Residue replacements in a minibinder designed against a MarR-type protein

The target was an HTH marR-type domain-containing protein from Negativicutes.

Target sequence: MHHSKVDLSSLQIHALETLRGEKIVTMTVLANELRMPKTQTTRIVDKLVSRKLVQREYDSTDRRIIKVSLTEAGLELLNFVVNDAIEILADKLKSLDEKDLSVLSSTATRMIEVVKALPL

Starting binder sequence: DLAAFIGAIIFIASGDPDPSAFATFSALFKRFVTKILGPDPDDKELKEIYQMEYELSEKIDNGDITPEEQYEIQKKINKKFLKYIIKKLKQ

The predicted pose of the binder on its target:
Amino acid sequence: MHHSKVDLSSLQIHALETLRGEKIVTMTVLANELRMPKTQTTRIVDKLVSRKLVQREYDSTDRRIIKVSLTEAGLELLNFVVNDAIEILADKLKSLDEKDLSVLSSTATRMIEVVKALPL
Amino acid sequence: DLAAFIGAIIFIASGDPDPSAFATFSALFKRFVTKILGPDPDDKELKEIYQMEYELSEKIDNGDITPEEQYEIQKKINKKFLKYIIKKLKQ
Repeated sequence: MHHSKVDLSSLQIHALETLRGEKIVTMTVLANELRMPKTQTTRIVDKLVSRKLVQREYDSTDRRIIKVSLTEAGLELLNFVVNDAIEILADKLKSLDEKDLSVLSSTATRMIEVVKALPL
Repeated sequence: DLAAFIGAIIFIASGDPDPSAFATFSALFKRFVTKILGPDPDDKELKEIYQMEYELSEKIDNGDITPEEQYEIQKKINKKFLKYIIKKLKQ
């Protein structure tokens, strides 16, 4: 593999996933989600906007507030990247027999159920 | 969420994964965990881990990194994050 298919960093994918889940957030909320100063978050957003994956919108009641959301292209690229990663994972799992796959699946499902039951 | 958890574990253990897939599962796993932890502006260790993510992201954007270097740095970051989570659970 000489080229990453999309060339997105883990942090950029985290930002895009946040925007997919929350739909639209302020820059302050995004910085908190990324555990980063607002200045570094702005740089990440600038890069994603330049790639047309993210867009800025002004708040309708206070134009000094800048909100950030995915573009249609950003959502499509994110879906492609996630689905491609899942396919690669599926290929790695092909070598497991059915017992091991069943144990892995049920164990992971149970862990997710336990975690979702925790208070947020 | 299931795929994120399994993918992160397998890619950390397997040694030679696709860098894009590894980056993707790393992001999904960290977002899943940080949603549970919630914001904590005073957690300097978590901020340091995310600063490493930012620096890696800058290197990728600038083309200053090979795919193998990207994988190894991401693996180091993910191990630090796992150690941090284990510490938090023991509190």

All structures and effects on binding were predicted by computer, and none was measured.

Trial 1 applied Ala21Met + Ala27Met to the starting design, the initial template. In binder helix 2, Ala21 touched target Ala85 and Ile88, while Ala27 met target Ser10, Ile13 and His14. The variant ranked lower. Met21 kept only target Ile88, and position 27 lost its backbone hydrogen bond to target Ser10, suggesting that one or both methionines disturbed the seating of the helix.

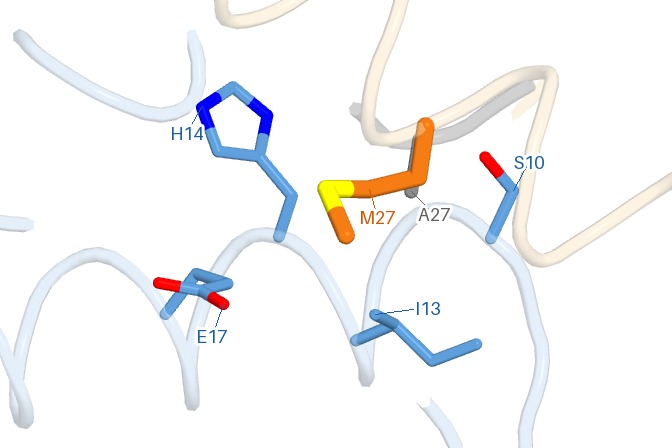
Ala27Met, with the old side chain in gray, the new one in orange and target Ser10, Ile13, His14 and Glu17 in blue. Throughout, dashed lines are the polar contacts of just the one model drawn; the text counts only contacts that most of the models share.

Trial 2, Leu2Phe + Ile6Thr, altered helix 1, where Leu2 touched target Ala108 and Ile112, and Ile6 touched target Leu89, Leu104 and Ala108. The ranking hardly moved. Phe2 met target Ser105 and Ala108, and Thr6 kept both leucines. New contacts nearby may have offset the smaller nonpolar surface of threonine.

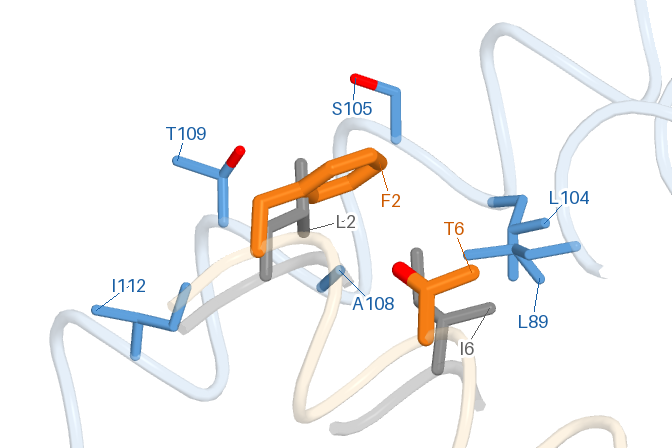
Leu2Phe + Ile6Thr with target Leu89, Leu104, Ser105, Ala108 and Ile112.

In trial 3, Phe32Arg + Glu58Tyr replaced a helix 2 ring that grazed target Val115 and a helix 3 glutamate paired with target Lys47. The design ranked about level with the template. Neither new residue held a steady contact, so the salt bridge appeared dispensable.

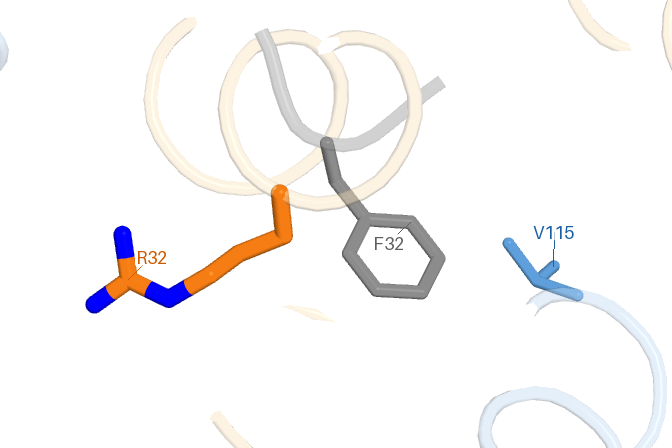
Phe32Arg with target Val115.

Trial 4 made Ala21Phe + Gly38Asp, changing the alanine beside target Ala85 and Ile88 and a loop glycine whose backbone bonded to target Arg35. Its rank was essentially unchanged. Phe21 additionally reached target Leu89 and Lys92, but binder Phe11 left target Ile88 and Lys92, and the loop bond disappeared. Gains and losses probably balanced.

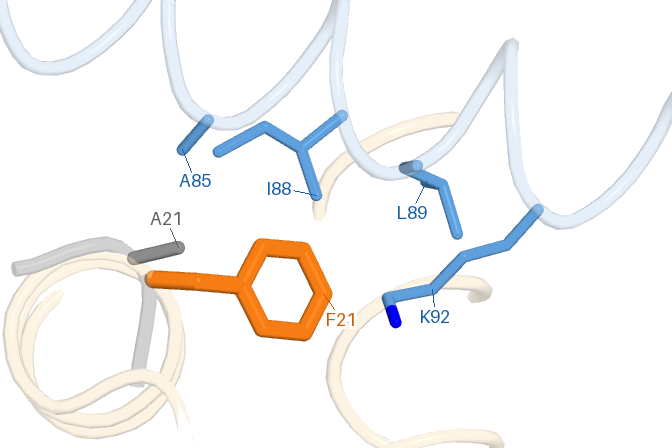
Ala21Phe with target Ala85, Ile88, Leu89 and Lys92.

Trial 5 tested Asp18Met + Glu58Gln. Loop residue Asp18 had rested against target Ile88, and Glu58 had paired with target Lys47. The variant ranked about the same. Met18 and Gln58 only brushed target Ile88 and Ile44, respectively, again suggesting that this salt bridge added little.

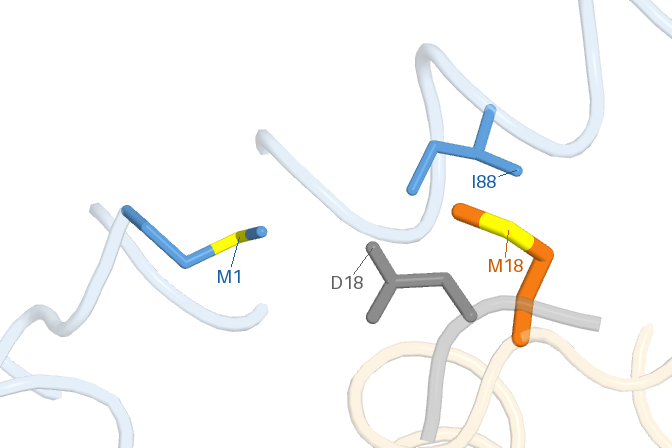
Asp18Met with target Met1 and Ile88.

Trial 6, Ala21Tyr + Leu46Val, changed the alanine facing target Ala85 and Ile88 and a helix 3 leucine against target Arg35. It ranked lower. Tyr21 added target Lys92, Val46 made no lasting contact, and binder Ile10 and Phe11 lost hydrophobic packing. Similar losses had been tolerated earlier, so the contacts did not fully explain the drop.

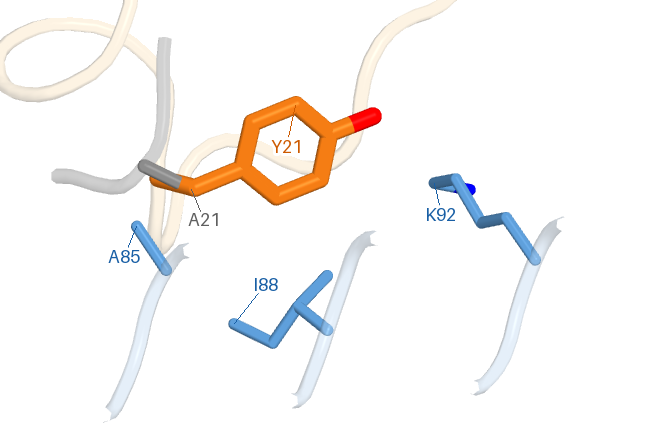
Ala21Tyr with target Ala85, Ile88 and Lys92.

Trial 7 placed Leu28Phe + Arg31Lys + Ile36Lys in helix 2. Leu28 had touched target Glu17, Arg31 target His14, Glu17 and Thr18, and Ile36 target Val115. This design ranked higher and became the template. Phe28 added target Val82, whereas Lys31 made only glancing contacts. Lys36 lay along target Val115, Lys116 and Leu120 and bonded to the backbone of that Lys116. Binder Lys30 also engaged target His14 and the backbone of target Leu34. The longer reach at positions 28 and 36 may have helped, although no replacement was tested alone.

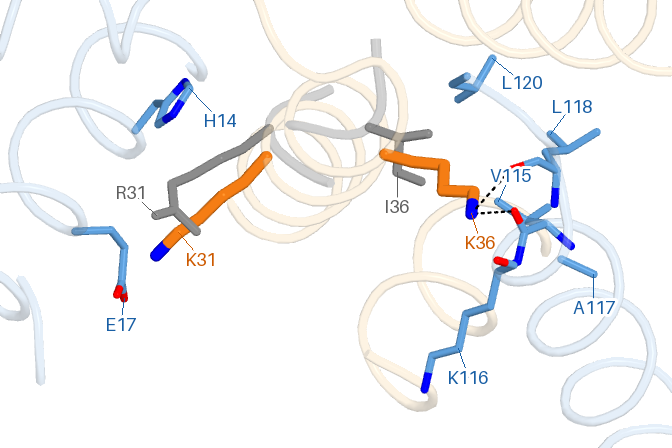
Ile36Lys + Arg31Lys with target His14, Glu17, Val115, Lys116 and Leu120.

In trial 8, Ala3Ile + Thr34Leu replaced a helix 1 alanine that grazed target Leu89 and a helix 2 threonine that packed against target Arg35 and bonded to it through the backbone. The result ranked lower. Both positions kept their contacts, but binder Lys30 lost its hold on target His14 and Leu34, so the cost may have been indirect.

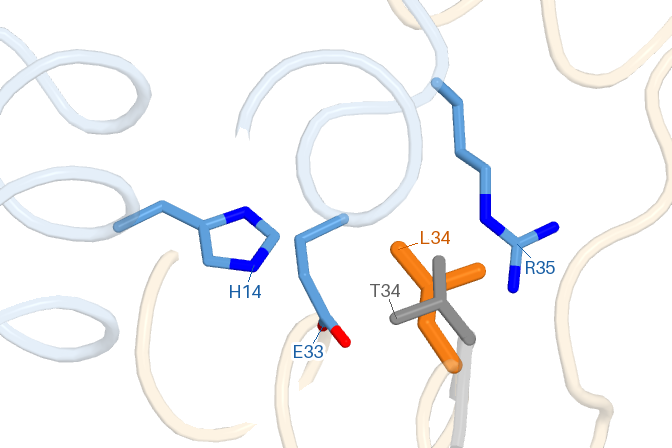
Thr34Leu with target His14, Glu33 and Arg35.

Trial 9 combined Phe28Leu + Tyr54Phe. Phe28 had touched target Glu17 and Val82, while Tyr54 of helix 3 sat among target Leu11, Met36, Gln40 and Ile44. The variant ranked alongside the template, which was retained. Leu28 gave up target Val82, and Phe54 kept the tyrosine's neighbors and added target Arg43. Neither the hydroxyl at 54 nor the ring at 28 seemed essential.

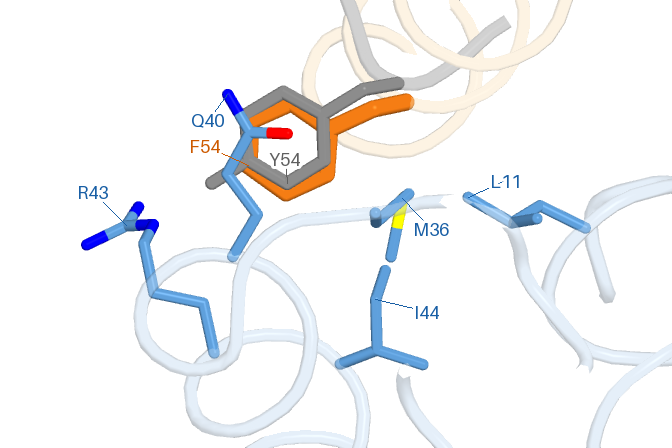
Tyr54Phe with target Leu11, Met36, Gln40, Arg43 and Ile44.

Trial 10 made Asp16Trp + Ala23Met + Leu37His. Loop residue Asp16 had formed a salt bridge with target Lys92; in helix 2, the Ala23 backbone bonded to target Ser10 and Leu37 grazed target Leu120. The design ranked far lower. Trp16 met target Leu89 and Lys92, and His37 met target Leu118, but the salt bridge and backbone bond were gone. The added packing apparently could not replace these polar links.

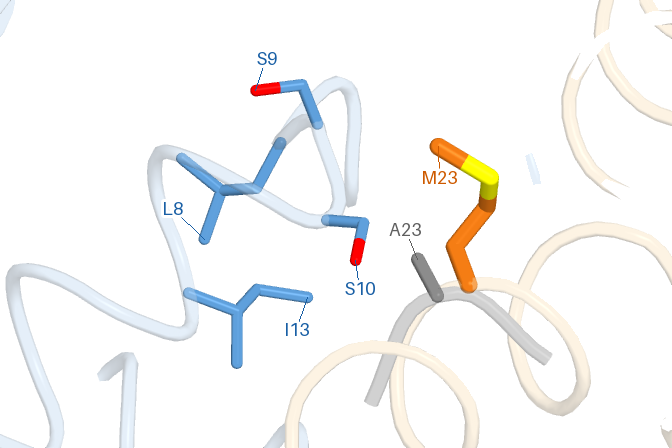
Ala23Met with target Leu8, Ser9, Ser10 and Ile13.

Trial 11, Phe5Tyr + Tyr54Val, changed a helix 1 ring on target Met111 and Ile112 and the ring among target Leu11, Met36, Gln40 and Ile44. It ranked far below the template. Tyr5 only skimmed the target, and Val54 retained just target Gln40. Valine was probably too short to fill its site, and a hydroxyl may have suited the nonpolar patch facing position 5 poorly.

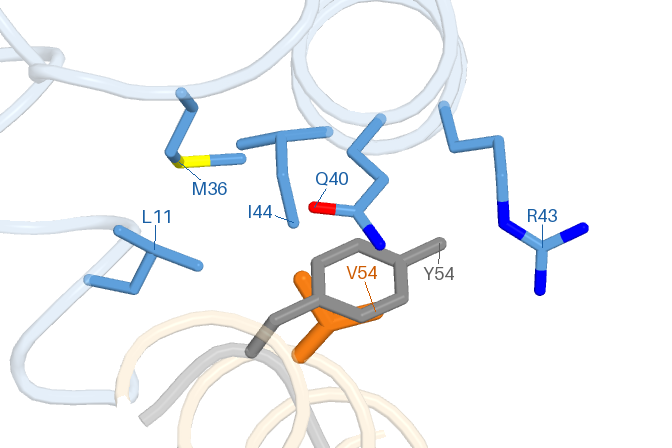
Tyr54Val with target Leu11, Met36, Gln40, Arg43 and Ile44.

In trial 12, Gly7Val + Gly38Asp replaced a helix 1 glycine that grazed target Leu89 and the loop glycine bonded to target Arg35. The rank stayed about the same. The binder shifted, Val7 met target Leu104, and Asp38 had no steady partner. Repacking along helix 1 may have compensated for the lost bond.

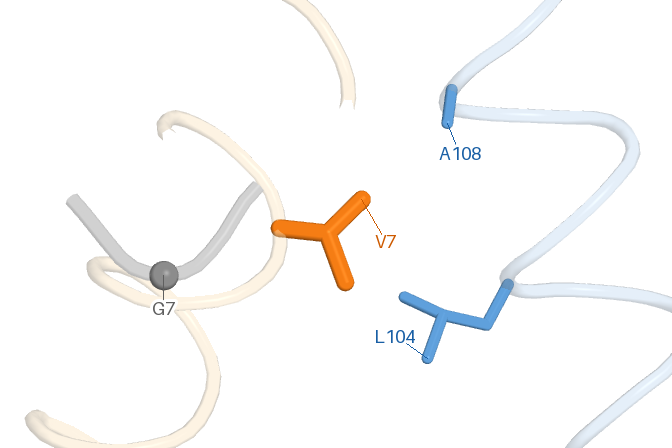
Gly7Val with target Leu104 and Ala108, the old binder laid onto the new pose.

Trial 13 tested Tyr54Arg + Asn62Leu in helix 3, where Tyr54 contacted target Leu11, Met36, Gln40 and Ile44, and Asn62 scarcely reached target Lys47. The variant ranked far lower and could not be placed reliably on the target. No contacts could be assigned, but a positive charge in a partly nonpolar site near target Arg43 was a plausible cause.

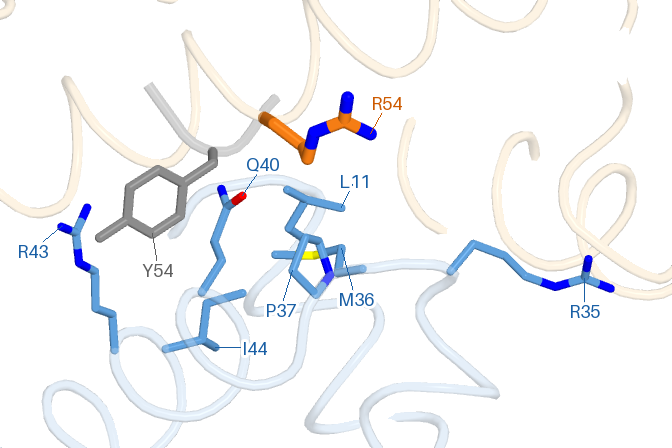
Tyr54Arg with target Leu11, Met36, Gln40, Arg43 and Ile44.

Trial 14 put Phe5Tyr + Ile6Tyr + Gly7Trp into helix 1. Phe5 had touched target Met111 and Ile112, Ile6 target Leu104 and Ala108, and Gly7, faintly, target Leu89. This design ranked lower. None of the new rings held a steady contact, suggesting that together they were too bulky or too polar for this hydrophobic surface.

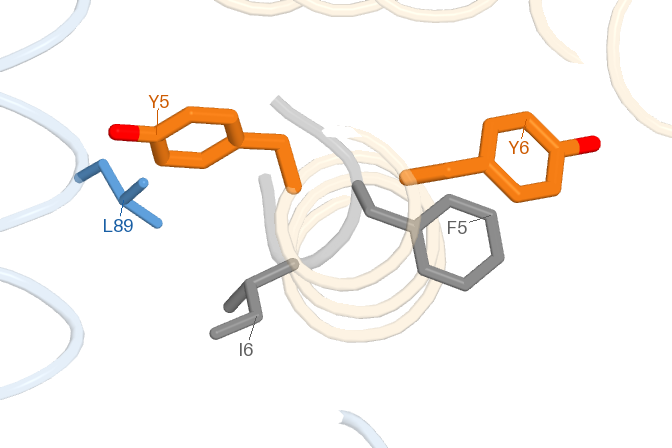
Ile6Tyr + Phe5Tyr with target Leu89, the old binder laid onto the new pose.

Trial 15 made Leu2Ala + Lys36Leu. Leu2 had rested on target Ala108 and Ile112, and Lys36 on target Val115, Lys116 and Leu120, with a hydrogen bond to the target backbone. The variant ranked far higher and became the template. Ala2 now lay against target Val115 and Lys116, and Leu36 against target Leu118 and Leu120. A smaller residue may have let helix 1 settle differently, while leucine matched the nonpolar side chains of the target's tail. The two contributions could not be separated.

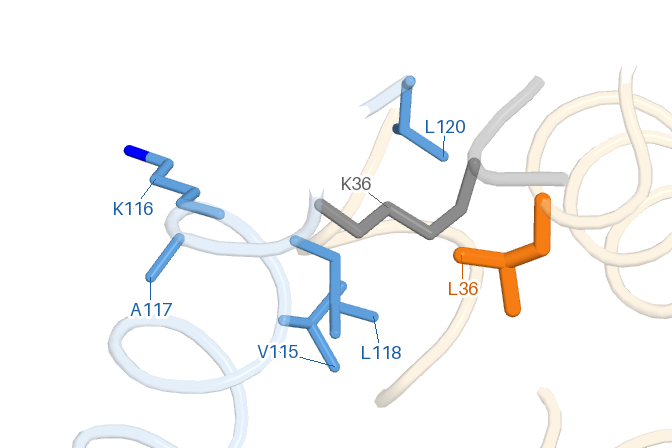
Lys36Leu with target Val115, Lys116, Leu118 and Leu120.

Trial 16 combined Ala2Ile + Phe5Trp + Lys30Trp. Ala2 had touched target Val115 and Lys116, Phe5 had touched target Val115, and Lys30 had bonded to target His14 and the backbone of target Leu34. It ranked far lower. Ile2 and Trp5 moved onto target Ile112, which binder Ile6 left, while Trp30 met target Leu11, His14 and Met36 without those hydrogen bonds. Extra bulk in helix 1, the lost bonds or both were probably responsible.

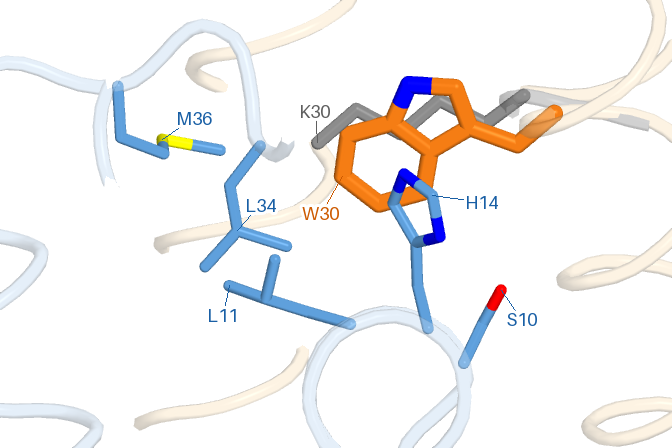
Lys30Trp with target Ser10, Leu11, His14, Leu34 and Met36.

Trial 17 tested Ala23Asn + Thr24Ser + Asp61Met. Ala23 had bonded to target Ser10, Thr24 had touched target Val82 and Ala85, and Asp61 of helix 3 had made a hydrogen bond to target Gln12 and a salt bridge with target Lys47. The design ranked far below the template. In a shifted pose, Asn23 bonded to the backbone of target Leu8, Ser24 made only slight contacts, and Met61 lay on target Arg43 and Ile44. Losing the original polar anchors may have unseated the binder.

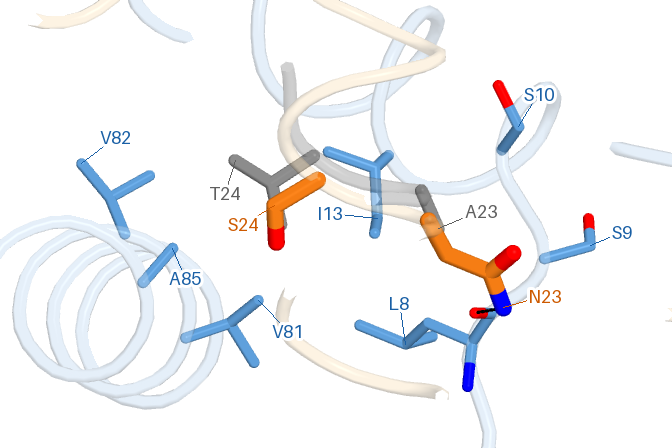
Ala23Asn + Thr24Ser with target Leu8, Ser9, Ser10, Val82 and Ala85.

In trial 18, Ala23Val + Lys30Thr + Asp61Ala replaced the partners of target Ser10, of target His14 and Leu34, and of target Gln12 and Lys47, respectively. The result ranked far lower. Val23 preserved the backbone bond, but Thr30 hardly reached target His14 and Ala61 merely touched target Lys47. The lost polar bonds at 30 and 61 were a likely cause, though added bulk at 23 could also have contributed.

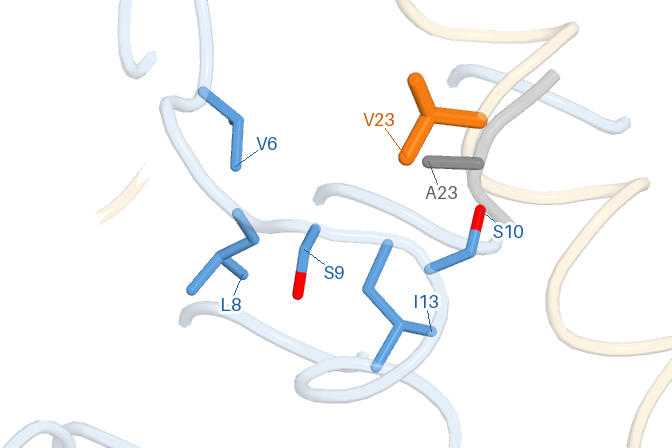
Ala23Val with target Val6, Leu8, Ser9, Ser10 and Ile13.

The best design was that of trial 15, which carried Leu2Ala + Leu28Phe + Arg31Lys + Ile36Leu relative to the start. It ranked far higher than the starting design, and its interface was predicted with confidence.

Final binder sequence: DAAAFIGAIIFIASGDPDPSAFATFSAFFKKFVTKLLGPDPDDKELKEIYQMEYELSEKIDNGDITPEEQYEIQKKINKKFLKYIIKKLKQ

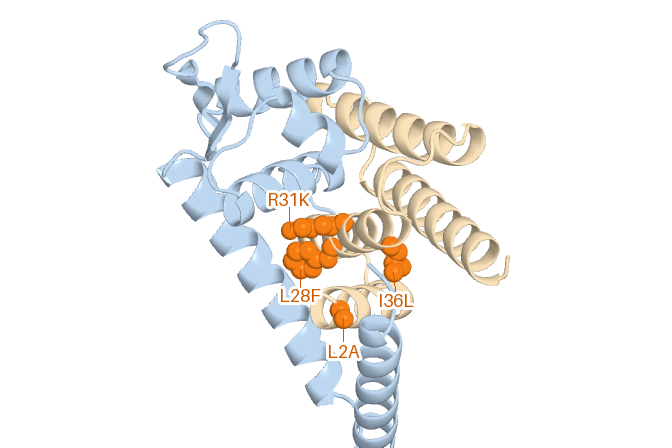
The final complex, with the target in pale blue, the binder in pale orange and side chains that differ from the start as orange spheres.

Overall, the predictions favored nonpolar side chains of modest size against the target's C-terminal region: alanine at binder position 2 together with leucine at 36, with Phe5 and Ile6 covering the surface from target Ala108 to Val115. At binder position 54 they favored an aromatic ring, tyrosine or phenylalanine, among target Leu11, Met36 and Ile44. They also favored keeping small residues at 23 and 27, where the binder backbone bonded to target Ser10, lysine at 30 for target His14 and Leu34, and aspartate at 61 for target Gln12 and Lys47. Binder positions 18, 32, 38 and 58 appeared tolerant in the templates where they were varied.

The changes to avoid, by these predictions, were tyrosine or tryptophan on the contact face of helix 1, larger residues at 23, valine or arginine at 54, and removal of the polar groups at 30 and 61. Because every trial combined replacements, each single-position preference remained an inference.